# Mutations in an antibody Fv modelled against a PilZ domain-containing protein

The starting design was an antibody Fv placed against strands and loops of a PilZ domain-containing protein from Carnobacteriaceae.

Target: MLNRRRLFRVRIKGFEQATMINYANKKSTYNIILINISGNGLSFMSRKKFPISKYNKYTFRFELEGEKFELEGYIVRNSFKEEDRYIKYGVKLITLSTKKESELIRRINKYQSRHYRNNILEDQKY

Starting design: VH: QVQLQESGAGLVKPSETLSLTCGVAGGLSKRSTYSWIRQPPGKGLEWIGEILIGEFIAYNPSLKSRVTISVDTSKSQFSLKLSSVTAADTAVYYCARHGRNYYSDTLSAYWGQGTLVTVSS VL: DIQMTQSPSILSASVGDRVTITCRASQSTNEDVAWYQQKPGKAPTLVIYDNTKLQSGVPSRFSGTESGTEFTLTISSLQPDDFATYYCQQGNPRQLTFGQGTKLEIK

Modelled complex:
């Protein structure tokens, strides 16, 4: 029951806008809708197409329970069908310091407590 | 085959709540967005908000304190409530549905014909 | 907050003219722009999406461009059916903002 807490994903209630940043030659900044987050990943949706590639790294900027995060990750999945207005993306987070990872997990737990939702064991394999 | 039709009272008293319903022939989809847009007589379009069912609701920041969008999937309807109305809320109100096929890269866009709501004593 | 400033507000033109309507975003967002046409008493209809893509059933005389924060709708040879009001809309998920509109009317 408690042995999977690091992988537990928290659904973001009330629509949270986040920024996805590509720091390539010309910085590109995209507004995205954050869906859920865990200690090792997040999901978001966007109207724009983005490639699946471990070589295309992005920085994800968002705020959770009063703490600002800038986390690096890459897109590992998408999901879309005919008539989908938004594409859903799964992201694998990388390169967290021990301190930043602990802070992320702490804020995820705080968010869950405040919102009283059963955290949907949403697929952690986005 | 998707058709949208607005319904509700065409006259609303100041300070009361404007309430509209959009019926969606063909049913609601959790994959498309459903929107409310308004247009005061002789003026431009103003986005009120949109819903992606089960995912999010977004509202125009200038209206957010007074607006609620809701869904009744069993009736294939989505609704708008706008509280504390004034004469400035007199407008034609449209409902709309948007979707996209990302393989063919085509956009679907369906609008109701609009309904005038007048705010008057 | 992103504001879309559309110009001109009114454009008088003759059949056969080439016309261009401009919409400027107050800041760069990488959000795609759509263009809508509206005739009196009717709901808006989509003309262009994703800055430059022509909606199905729209004549090829319509085209869109994007450069930085500037977006345009061009009608290469104006036809009688094209006299209408045009609106741009940008797609920021929290602020789906319309431009103020451009009334395209017969000279």
């Amino acid at each position: 029951m408690l042995n999977r807490r690091r992988l537990f994903r928290v659904r973001i209630k009330g629509f949270e806008q986040a920024t996805m940043i590509n720091y390539a030659n010309k910085k590109s900044t995209y507004n995205i809708i954050l869906i859920n987050i865990s200690g090792n990943g997040l999901s978001f949706m966007s109207r724009k197409k983005f490639p699946i590639s471990k070589y295309n790294k992005y920085t994800f900027r968002f705020e959770l329970e009063g703490e600002k995060f800038e986390l690096e990750g890459y897109i590992v999945r998408n999901s879309f069908k005919e008539e989908d207005r938004y594409i859903k993306y799964g992201v694998k987070l990388i390169t967290l310091s021990t301190k930043k990872e602990s802070e992320l997990i702490r804020r995820i737990n705080k968010y869950q407590s405040r919102h009283y939702r059963n955290n949907i064991l949403e697929d952690q394999k986005y | 085959q998707v058709q949208l039709q607005e319904s509700g009272a065409g006259l609303v008293k100041p300070s009361e709540t404007l309430s509209l319903t959009c019926g969606v022939a063909g049913g609601l989809s959790k994959r498309s967005t459903y929107s409310w847009i308004r247009q005061p007589p002789g003026k431009g379009l103003e986005w009120i908000g949109e819903i992606l069912i089960g995912e999010f609701i977004a509202y125009n920041p200038s209206l957010k304190s007074r607006v609620t969008i809701s869904v009744d999937t069993s009736k294939s309807q989505f609704s708008l409530k706008l509280s504390s109305v004034t004469a400035a809320d007199t407008a034609v109100y449209y409902c709309a549905r948007h979707g996209r096929n990302y393989y063919s890269d085509t956009l679907s866009a369906y609008w109701g014909q609009g309904t005038l709501v007048t705010v008057s004593s | 907050d992103i504001q879309m400033t559309q110009s001109p507000s009114i454009l008088s033109a003759s059949v056969g003219d080439r016309v261009t309507i401009t919409c400027r975003a107050s800041q760069s967002t990488n959000e795609d722009v759509a263009w809508y046409q509206q005739k009196p008493g009717k709901a808006p209809t989509l003309v262009i999406y994703d800055n430059t893509k022509l909606q199905s059933g729209v004549p090829s005389r319509f085209s869109g461009t994007e450069s930085g924060t500037e977006f345009t709708l061009t009608i290469s040879s104006l036809q009688p059916d094209d006299f209408a009001t045009y609106y741009c809309q940008q797609g920021n998920p929290r602020q789906l903002t319309f431009g103020q509109g451009t009334k395209l009317e017969i000279k």

Heavy- and light-chain residues carry the prefixes H: and L:, target residues carry none, and numbering is sequential along each chain. CDR-H1 and CDR-H3 lay along the target's Phe80–Tyr86 loop, CDR-H2 covered Phe15, Ile33 and Met45, and the light chain reached Gln17, Asn31 and Lys48. Every structure and binding outcome here was computed, not measured. Each mutant was built on and compared with the best design so far, called the working design.

## H:p.His98Asp

H:His98 in CDR-H3 only grazed Arg85. Its replacement by aspartate was predicted to be strongly deleterious. The mutant could not be placed reliably, and so marginal a contact did not explain why.

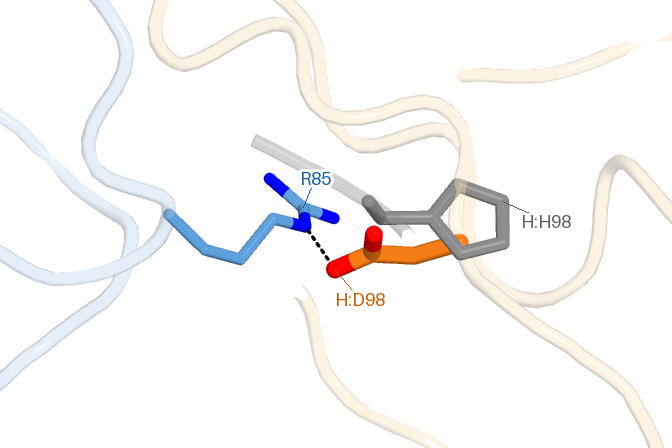
H:p.His98Asp beside Arg85, with the old side chain gray, the new one orange and target residues blue. These views use one predicted model apiece and draw its polar contacts as dashes; a bond that most other predictions lack is treated as absent in the text.

## H:p.Glu50Asp

H:Glu50 in CDR-H2 formed a salt bridge with Arg47 and a hydrogen bond with Tyr86. Shortening it to aspartate was predicted to be strongly deleterious, and no dependable binding mode emerged. Since the charge was preserved, reach probably mattered.

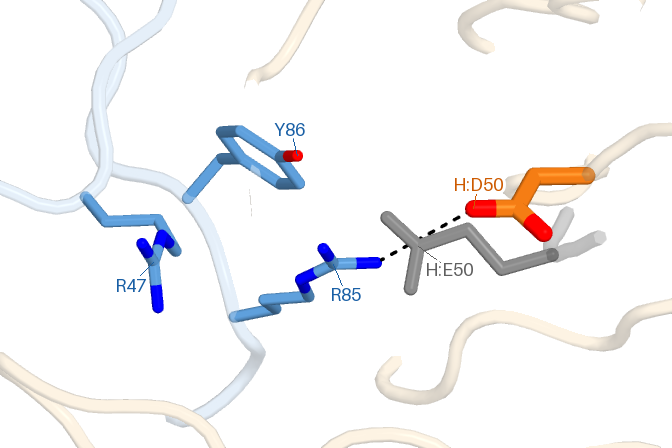
H:p.Glu50Asp with Arg47, Arg85 and Tyr86.

## H:p.Thr33Trp and L:p.Glu31Gln

H:Thr33 in CDR-H1 rested against Arg85 and Tyr86, while L:Glu31 in CDR-L1 hydrogen-bonded to Asn31. Introducing tryptophan and glutamine, respectively, was predicted to be strongly deleterious and left the pose uncertain. The bulky indole may have crowded the target loop, although neither mutation was tested alone.

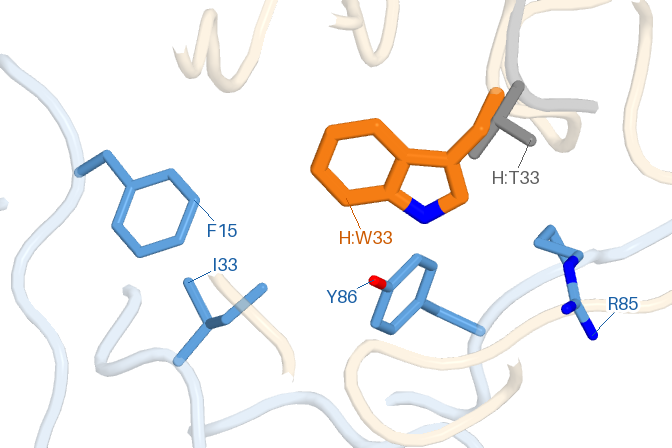
H:p.Thr33Trp overlaid on the earlier design's pose, with Phe15, Ile33, Arg85 and Tyr86.

## L:p.Arg94Ile

L:Arg94 in CDR-L3 lay against Phe15 and Gln17, hydrogen-bonding to Gln17 and the Phe15 backbone. Isoleucine here was predicted to be neutral and was not retained. It kept the packing without the hydrogen bonds, suggesting that they contributed little.

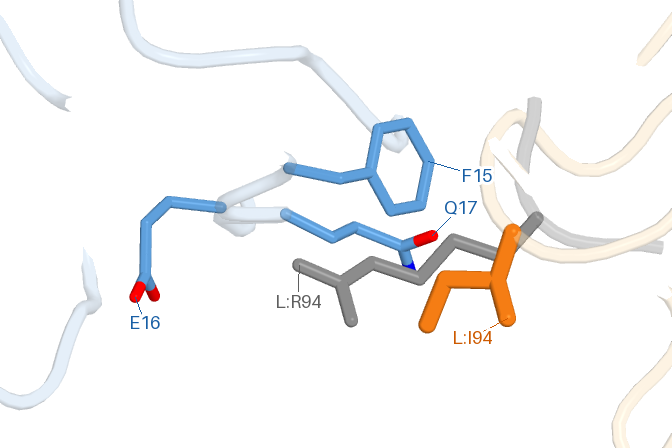
L:p.Arg94Ile with Phe15, Glu16 and Gln17.

## H:p.Arg100Ser

H:Arg100 in CDR-H3 made backbone-to-backbone hydrogen bonds with Glu83 and Asp84, with its positive charge near Arg85. The change to serine was predicted to be beneficial and entered the working design. Serine preserved the backbone bonds and hydrogen-bonded to Arg85. Replacing charge repulsion with a polar bond probably outweighed the contacts lost by H:Asn101 and H:Tyr102.

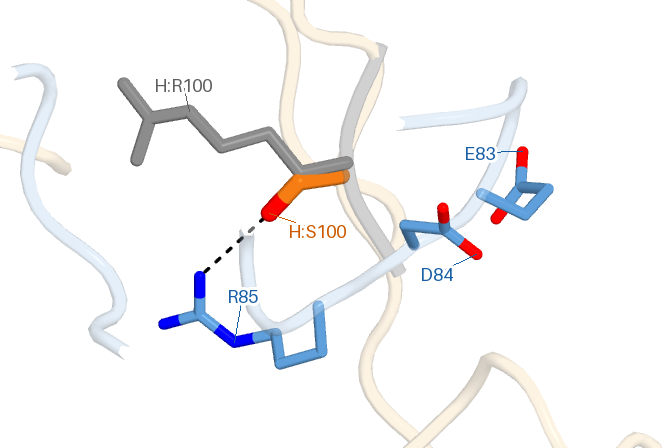
H:p.Arg100Ser with Glu83, Asp84 and Arg85.

## H:p.Tyr102Arg and L:p.Leu96Asp

H:Tyr102 in CDR-H3 contacted Lys49, Phe80 and Ile87, and L:Leu96 in CDR-L3 brushed Arg47. Together, arginine and aspartate at these respective sites were predicted to be beneficial, and both were carried forward. H:Arg102 left Lys49, kept the other packing, and hydrogen-bonded to the backbone at Glu82, Asp84 and Arg85. L:Asp96 formed a salt bridge with Arg47. Either set of interactions could have supplied the gain.

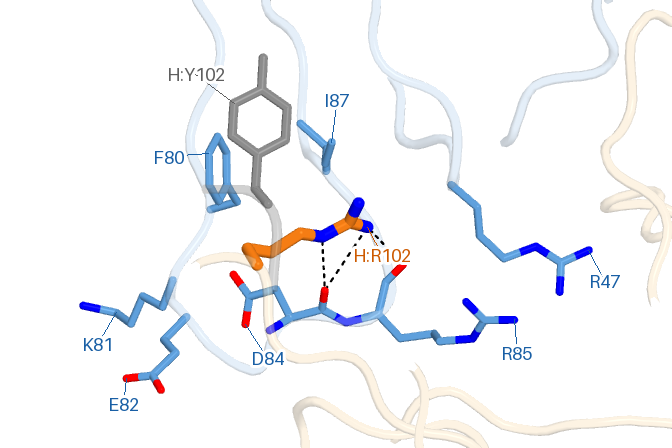
H:p.Tyr102Arg with Arg47, Phe80, Glu82, Asp84, Arg85 and Ile87.

## H:p.Glu55Ile

H:Glu55 in CDR-H2 formed salt bridges with Arg11 and Lys88 and leaned on Met45. Isoleucine in its place was predicted to be strongly deleterious. It touched Phe15 and Met45, but hydrophobic contact apparently could not make up for the lost charge pairing.

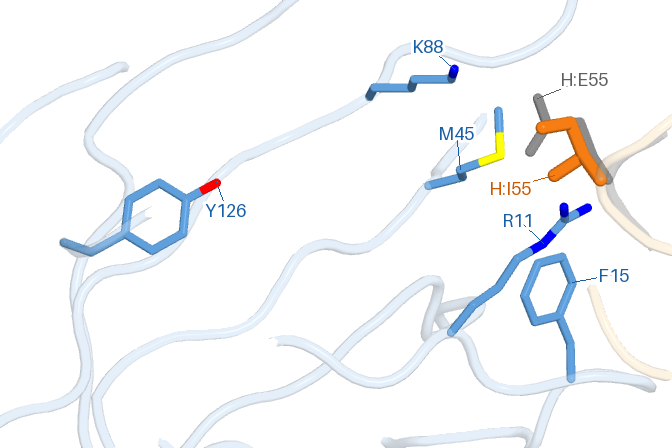
H:p.Glu55Ile with Arg11, Phe15, Met45 and Lys88.

## H:p.Ile57Trp and L:p.Asp96Glu

H:Ile57 in CDR-H2 touched Tyr126, and L:Asp96 paired with Arg47. Enlarging them to tryptophan and glutamate was predicted to be neutral, so the working design stood. Tryptophan added contact with Gly14, while glutamate maintained the salt bridge, suggesting that either acid could serve Arg47.

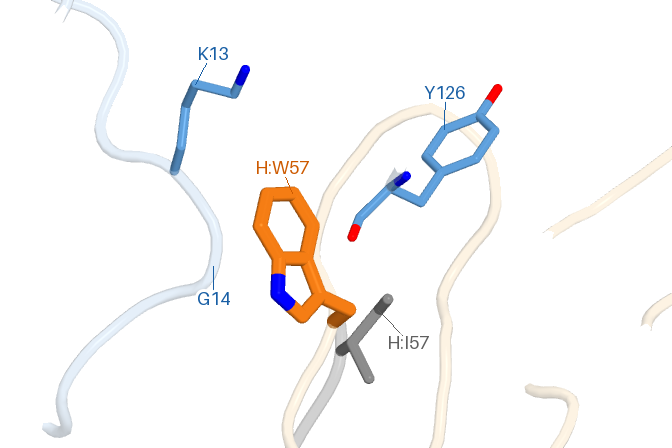
H:p.Ile57Trp with Lys13, Gly14 and Tyr126.

## H:p.Tyr103Lys

H:Tyr103 in CDR-H3 sat against Glu82. Substituting lysine was predicted to be beneficial, and this mutant became the working design. Lysine touched the same residue without forming a salt bridge. A positive charge may have suited the acidic Glu82–Asp84 stretch, but the contacts alone did not account for the gain.

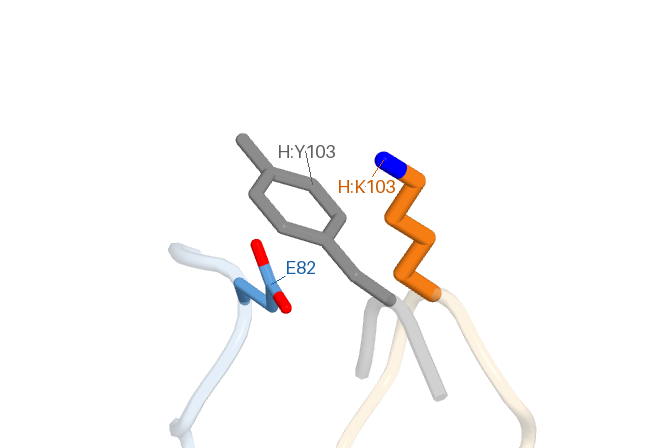
H:p.Tyr103Lys with Glu82.

## H:p.Phe56Pro and L:p.Arg94Asn

H:Phe56 in CDR-H2 covered Ile33, Met45 and Tyr86, while L:Arg94 now contacted Phe15, Gln17, Ala18 and Asn31. The combination of proline and asparagine was predicted to be deleterious. H:Pro56 met Lys13 and Gly14 instead, and L:Asn94 retained only Phe15 and Gln17. Removing the ring from the hydrophobic patch was a plausible cause, though it was not isolated.

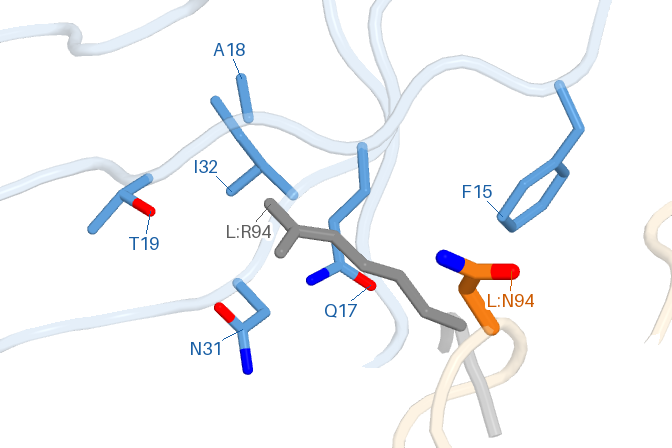
L:p.Arg94Asn with Phe15, Gln17, Ala18 and Asn31.

## H:p.Gly54Pro

H:Gly54 in CDR-H2 made only glancing contact with Arg11. Proline at this site was predicted to be deleterious. It found no stable partner, and contacts of H:Glu55 with Met45 and of H:Asn101 with Glu82 disappeared. The loop may have needed glycine's backbone freedom.

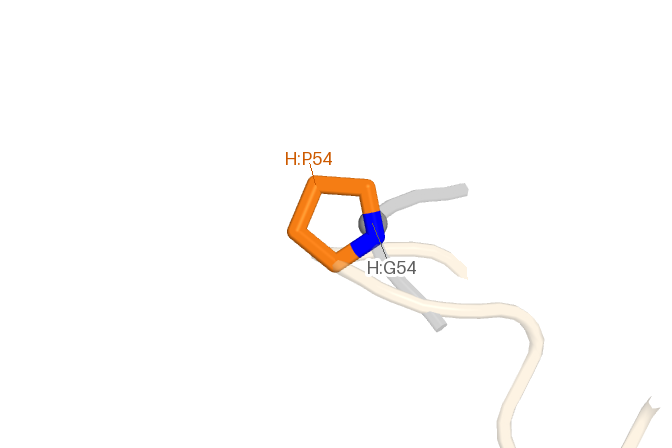
H:p.Gly54Pro, with no target residue near enough to draw.

## H:p.Glu55Ile in the H:Lys103 background

H:Glu55 still bridged Arg11 and Lys88 and touched Met45. In this background, isoleucine was predicted to be deleterious. Only its Met45 contact remained, again pointing to the lost salt bridges.

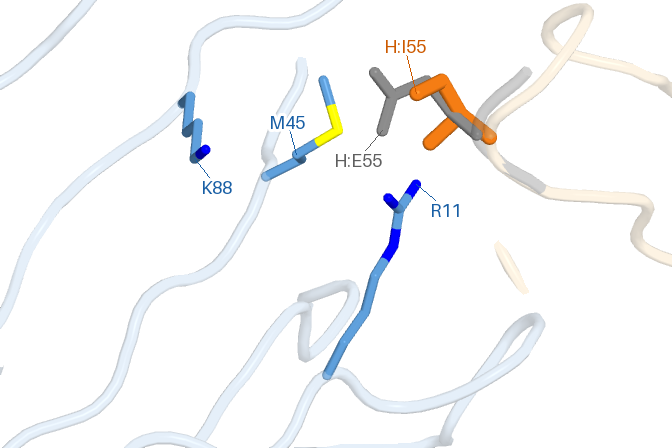
H:p.Glu55Ile with Arg11, Met45 and Lys88.

## H:p.Phe56His and L:p.Glu31Gln

H:Phe56 lay over Ile33, Met45 and Tyr86, whereas L:Glu31 now scarcely reached Asn31 and Lys48. Exchanging them for histidine and glutamine was predicted to be neutral, and neither was kept. H:His56 held on to Ile33 and Met45, and L:Gln31 hydrogen-bonded to the Asn31 backbone. Unlike proline, another flat ring seemed able to cover the patch, although the mutations could have offset each other.

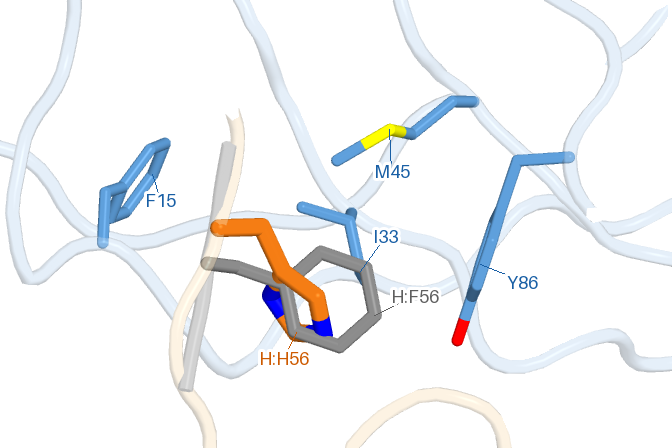
H:p.Phe56His with Phe15, Ile33, Met45 and Tyr86.

## H:p.Arg102Tyr

H:Arg102 lay along Phe80, Glu82 and Ile87 and hydrogen-bonded to the backbone at Arg47, Glu82, Asp84 and Arg85. Restoring tyrosine was predicted to be neutral, and arginine stayed. Tyrosine packed against Lys49 and Phe80 and bonded to the Lys49 backbone, while H:Arg31 gained a salt bridge with Glu83. This tolerance suggested that L:Asp96 had provided much of the earlier joint benefit, though the background had since changed.

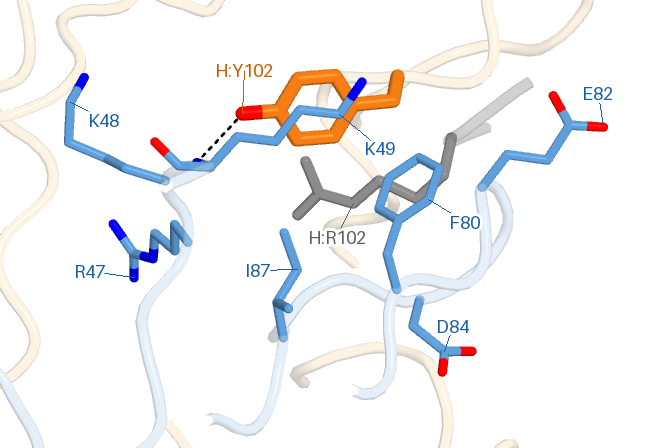
H:p.Arg102Tyr with Arg47, Lys49, Phe80, Glu82, Asp84 and Ile87.

## L:p.Arg94Val

L:Arg94 rested on Phe15, Gln17 and Asn31, with hydrogen bonds to Asn31 and the Ala18 backbone. The valine mutation was predicted to be neutral and was set aside. Valine kept the packing and added Ile33, so the hydrogen bonds again appeared dispensable.

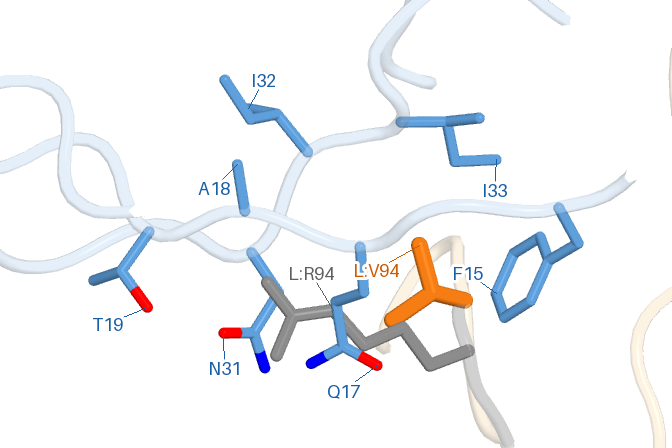
L:p.Arg94Val with Phe15, Gln17, Ala18, Asn31 and Ile33.

## H:p.His98Ala and H:p.Arg102Phe

H:His98 skirted Arg85, while H:Arg102 engaged Phe80, Glu82, Ile87 and the nearby backbone. Mutating them to alanine and phenylalanine was predicted to be strongly deleterious. H:Ala98 touched Arg85, H:Phe102 packed without hydrogen bonds, and H:Ser100 lost its hold on Arg85. Given the earlier results for H:Asp98 and H:Tyr102, the histidine may have supported the loop's shape, but the missing polar group at H:102 could also have contributed.

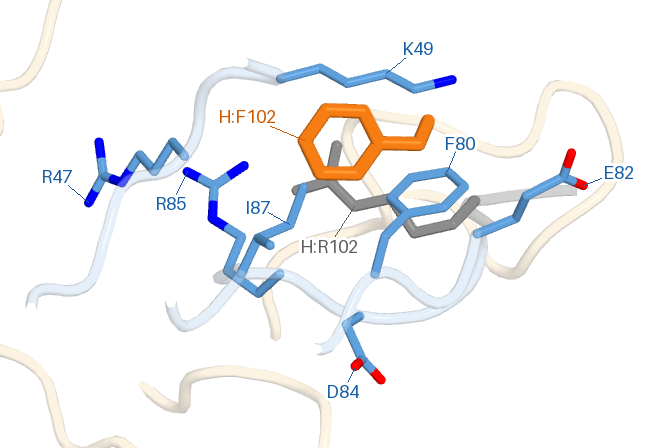
H:p.Arg102Phe with Lys49, Phe80, Glu82, Arg85 and Ile87.

## L:p.Arg94Ser

L:Arg94 still spanned Phe15, Gln17, Ala18 and Asn31. Trimming it to serine was predicted to be neutral, leaving the working design unchanged. Serine touched Phe15 and hydrogen-bonded to Gln17, implying that neither length nor charge was required here.

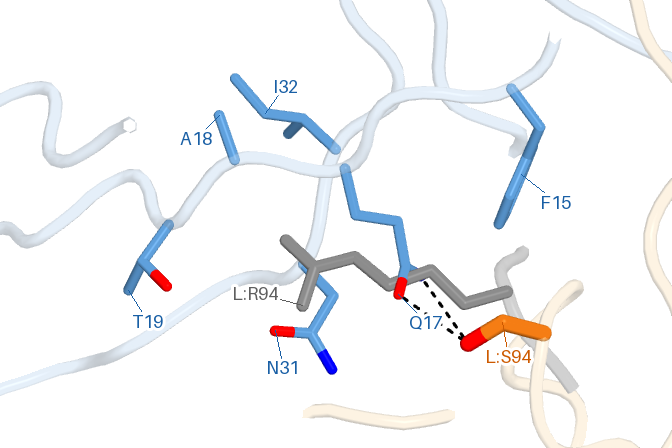
L:p.Arg94Ser with Phe15, Gln17, Ala18 and Asn31.

## H:p.Arg100Ser, H:p.Tyr102Arg, H:p.Tyr103Lys and L:p.Leu96Asp combined

The best design overall carried these four mutations. Together they were predicted to be strongly beneficial relative to the start, and the interface was modelled with confidence.

Final design: VH: QVQLQESGAGLVKPSETLSLTCGVAGGLSKRSTYSWIRQPPGKGLEWIGEILIGEFIAYNPSLKSRVTISVDTSKSQFSLKLSSVTAADTAVYYCARHGSNRKSDTLSAYWGQGTLVTVSS VL: DIQMTQSPSILSASVGDRVTITCRASQSTNEDVAWYQQKPGKAPTLVIYDNTKLQSGVPSRFSGTESGTEFTLTISSLQPDDFATYYCQQGNPRQDTFGQGTKLEIK

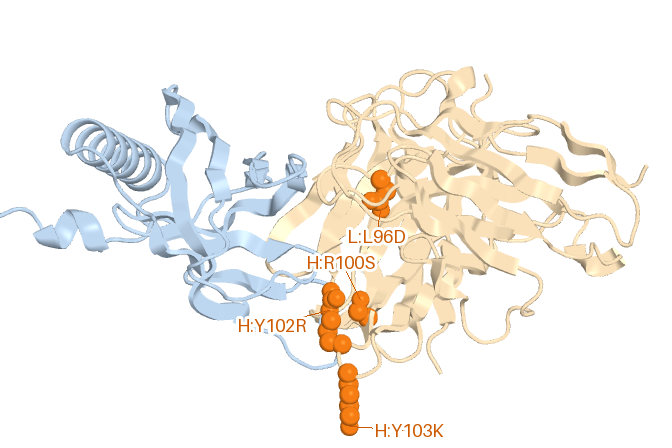
The final complex, with the target pale blue, the binder pale orange and side chains that differ from the start as orange spheres.

The predictions favored acidic side chains opposite the target's basic residues: glutamate at H:50 and either acid at L:96 for Arg47, and glutamate at H:55 for Arg11 and Lys88. Along the Phe80–Tyr86 loop, they favored a small polar residue at H:100, a large hydrogen-bonding one such as arginine or tyrosine at H:102, and lysine at H:103. A flat ring at H:56 appeared to suit Ile33 and Met45, whereas L:94 accepted varied side chains that stayed in contact with Phe15.

The predictions argued against placing arginine at H:100 beside Arg85, shortening H:Glu50, making H:55 hydrophobic, or introducing proline at H:54 or aspartate at H:98. Less certainly, because the evidence came from paired mutations, they also disfavored tryptophan at H:33, proline at H:56 and alanine at H:98.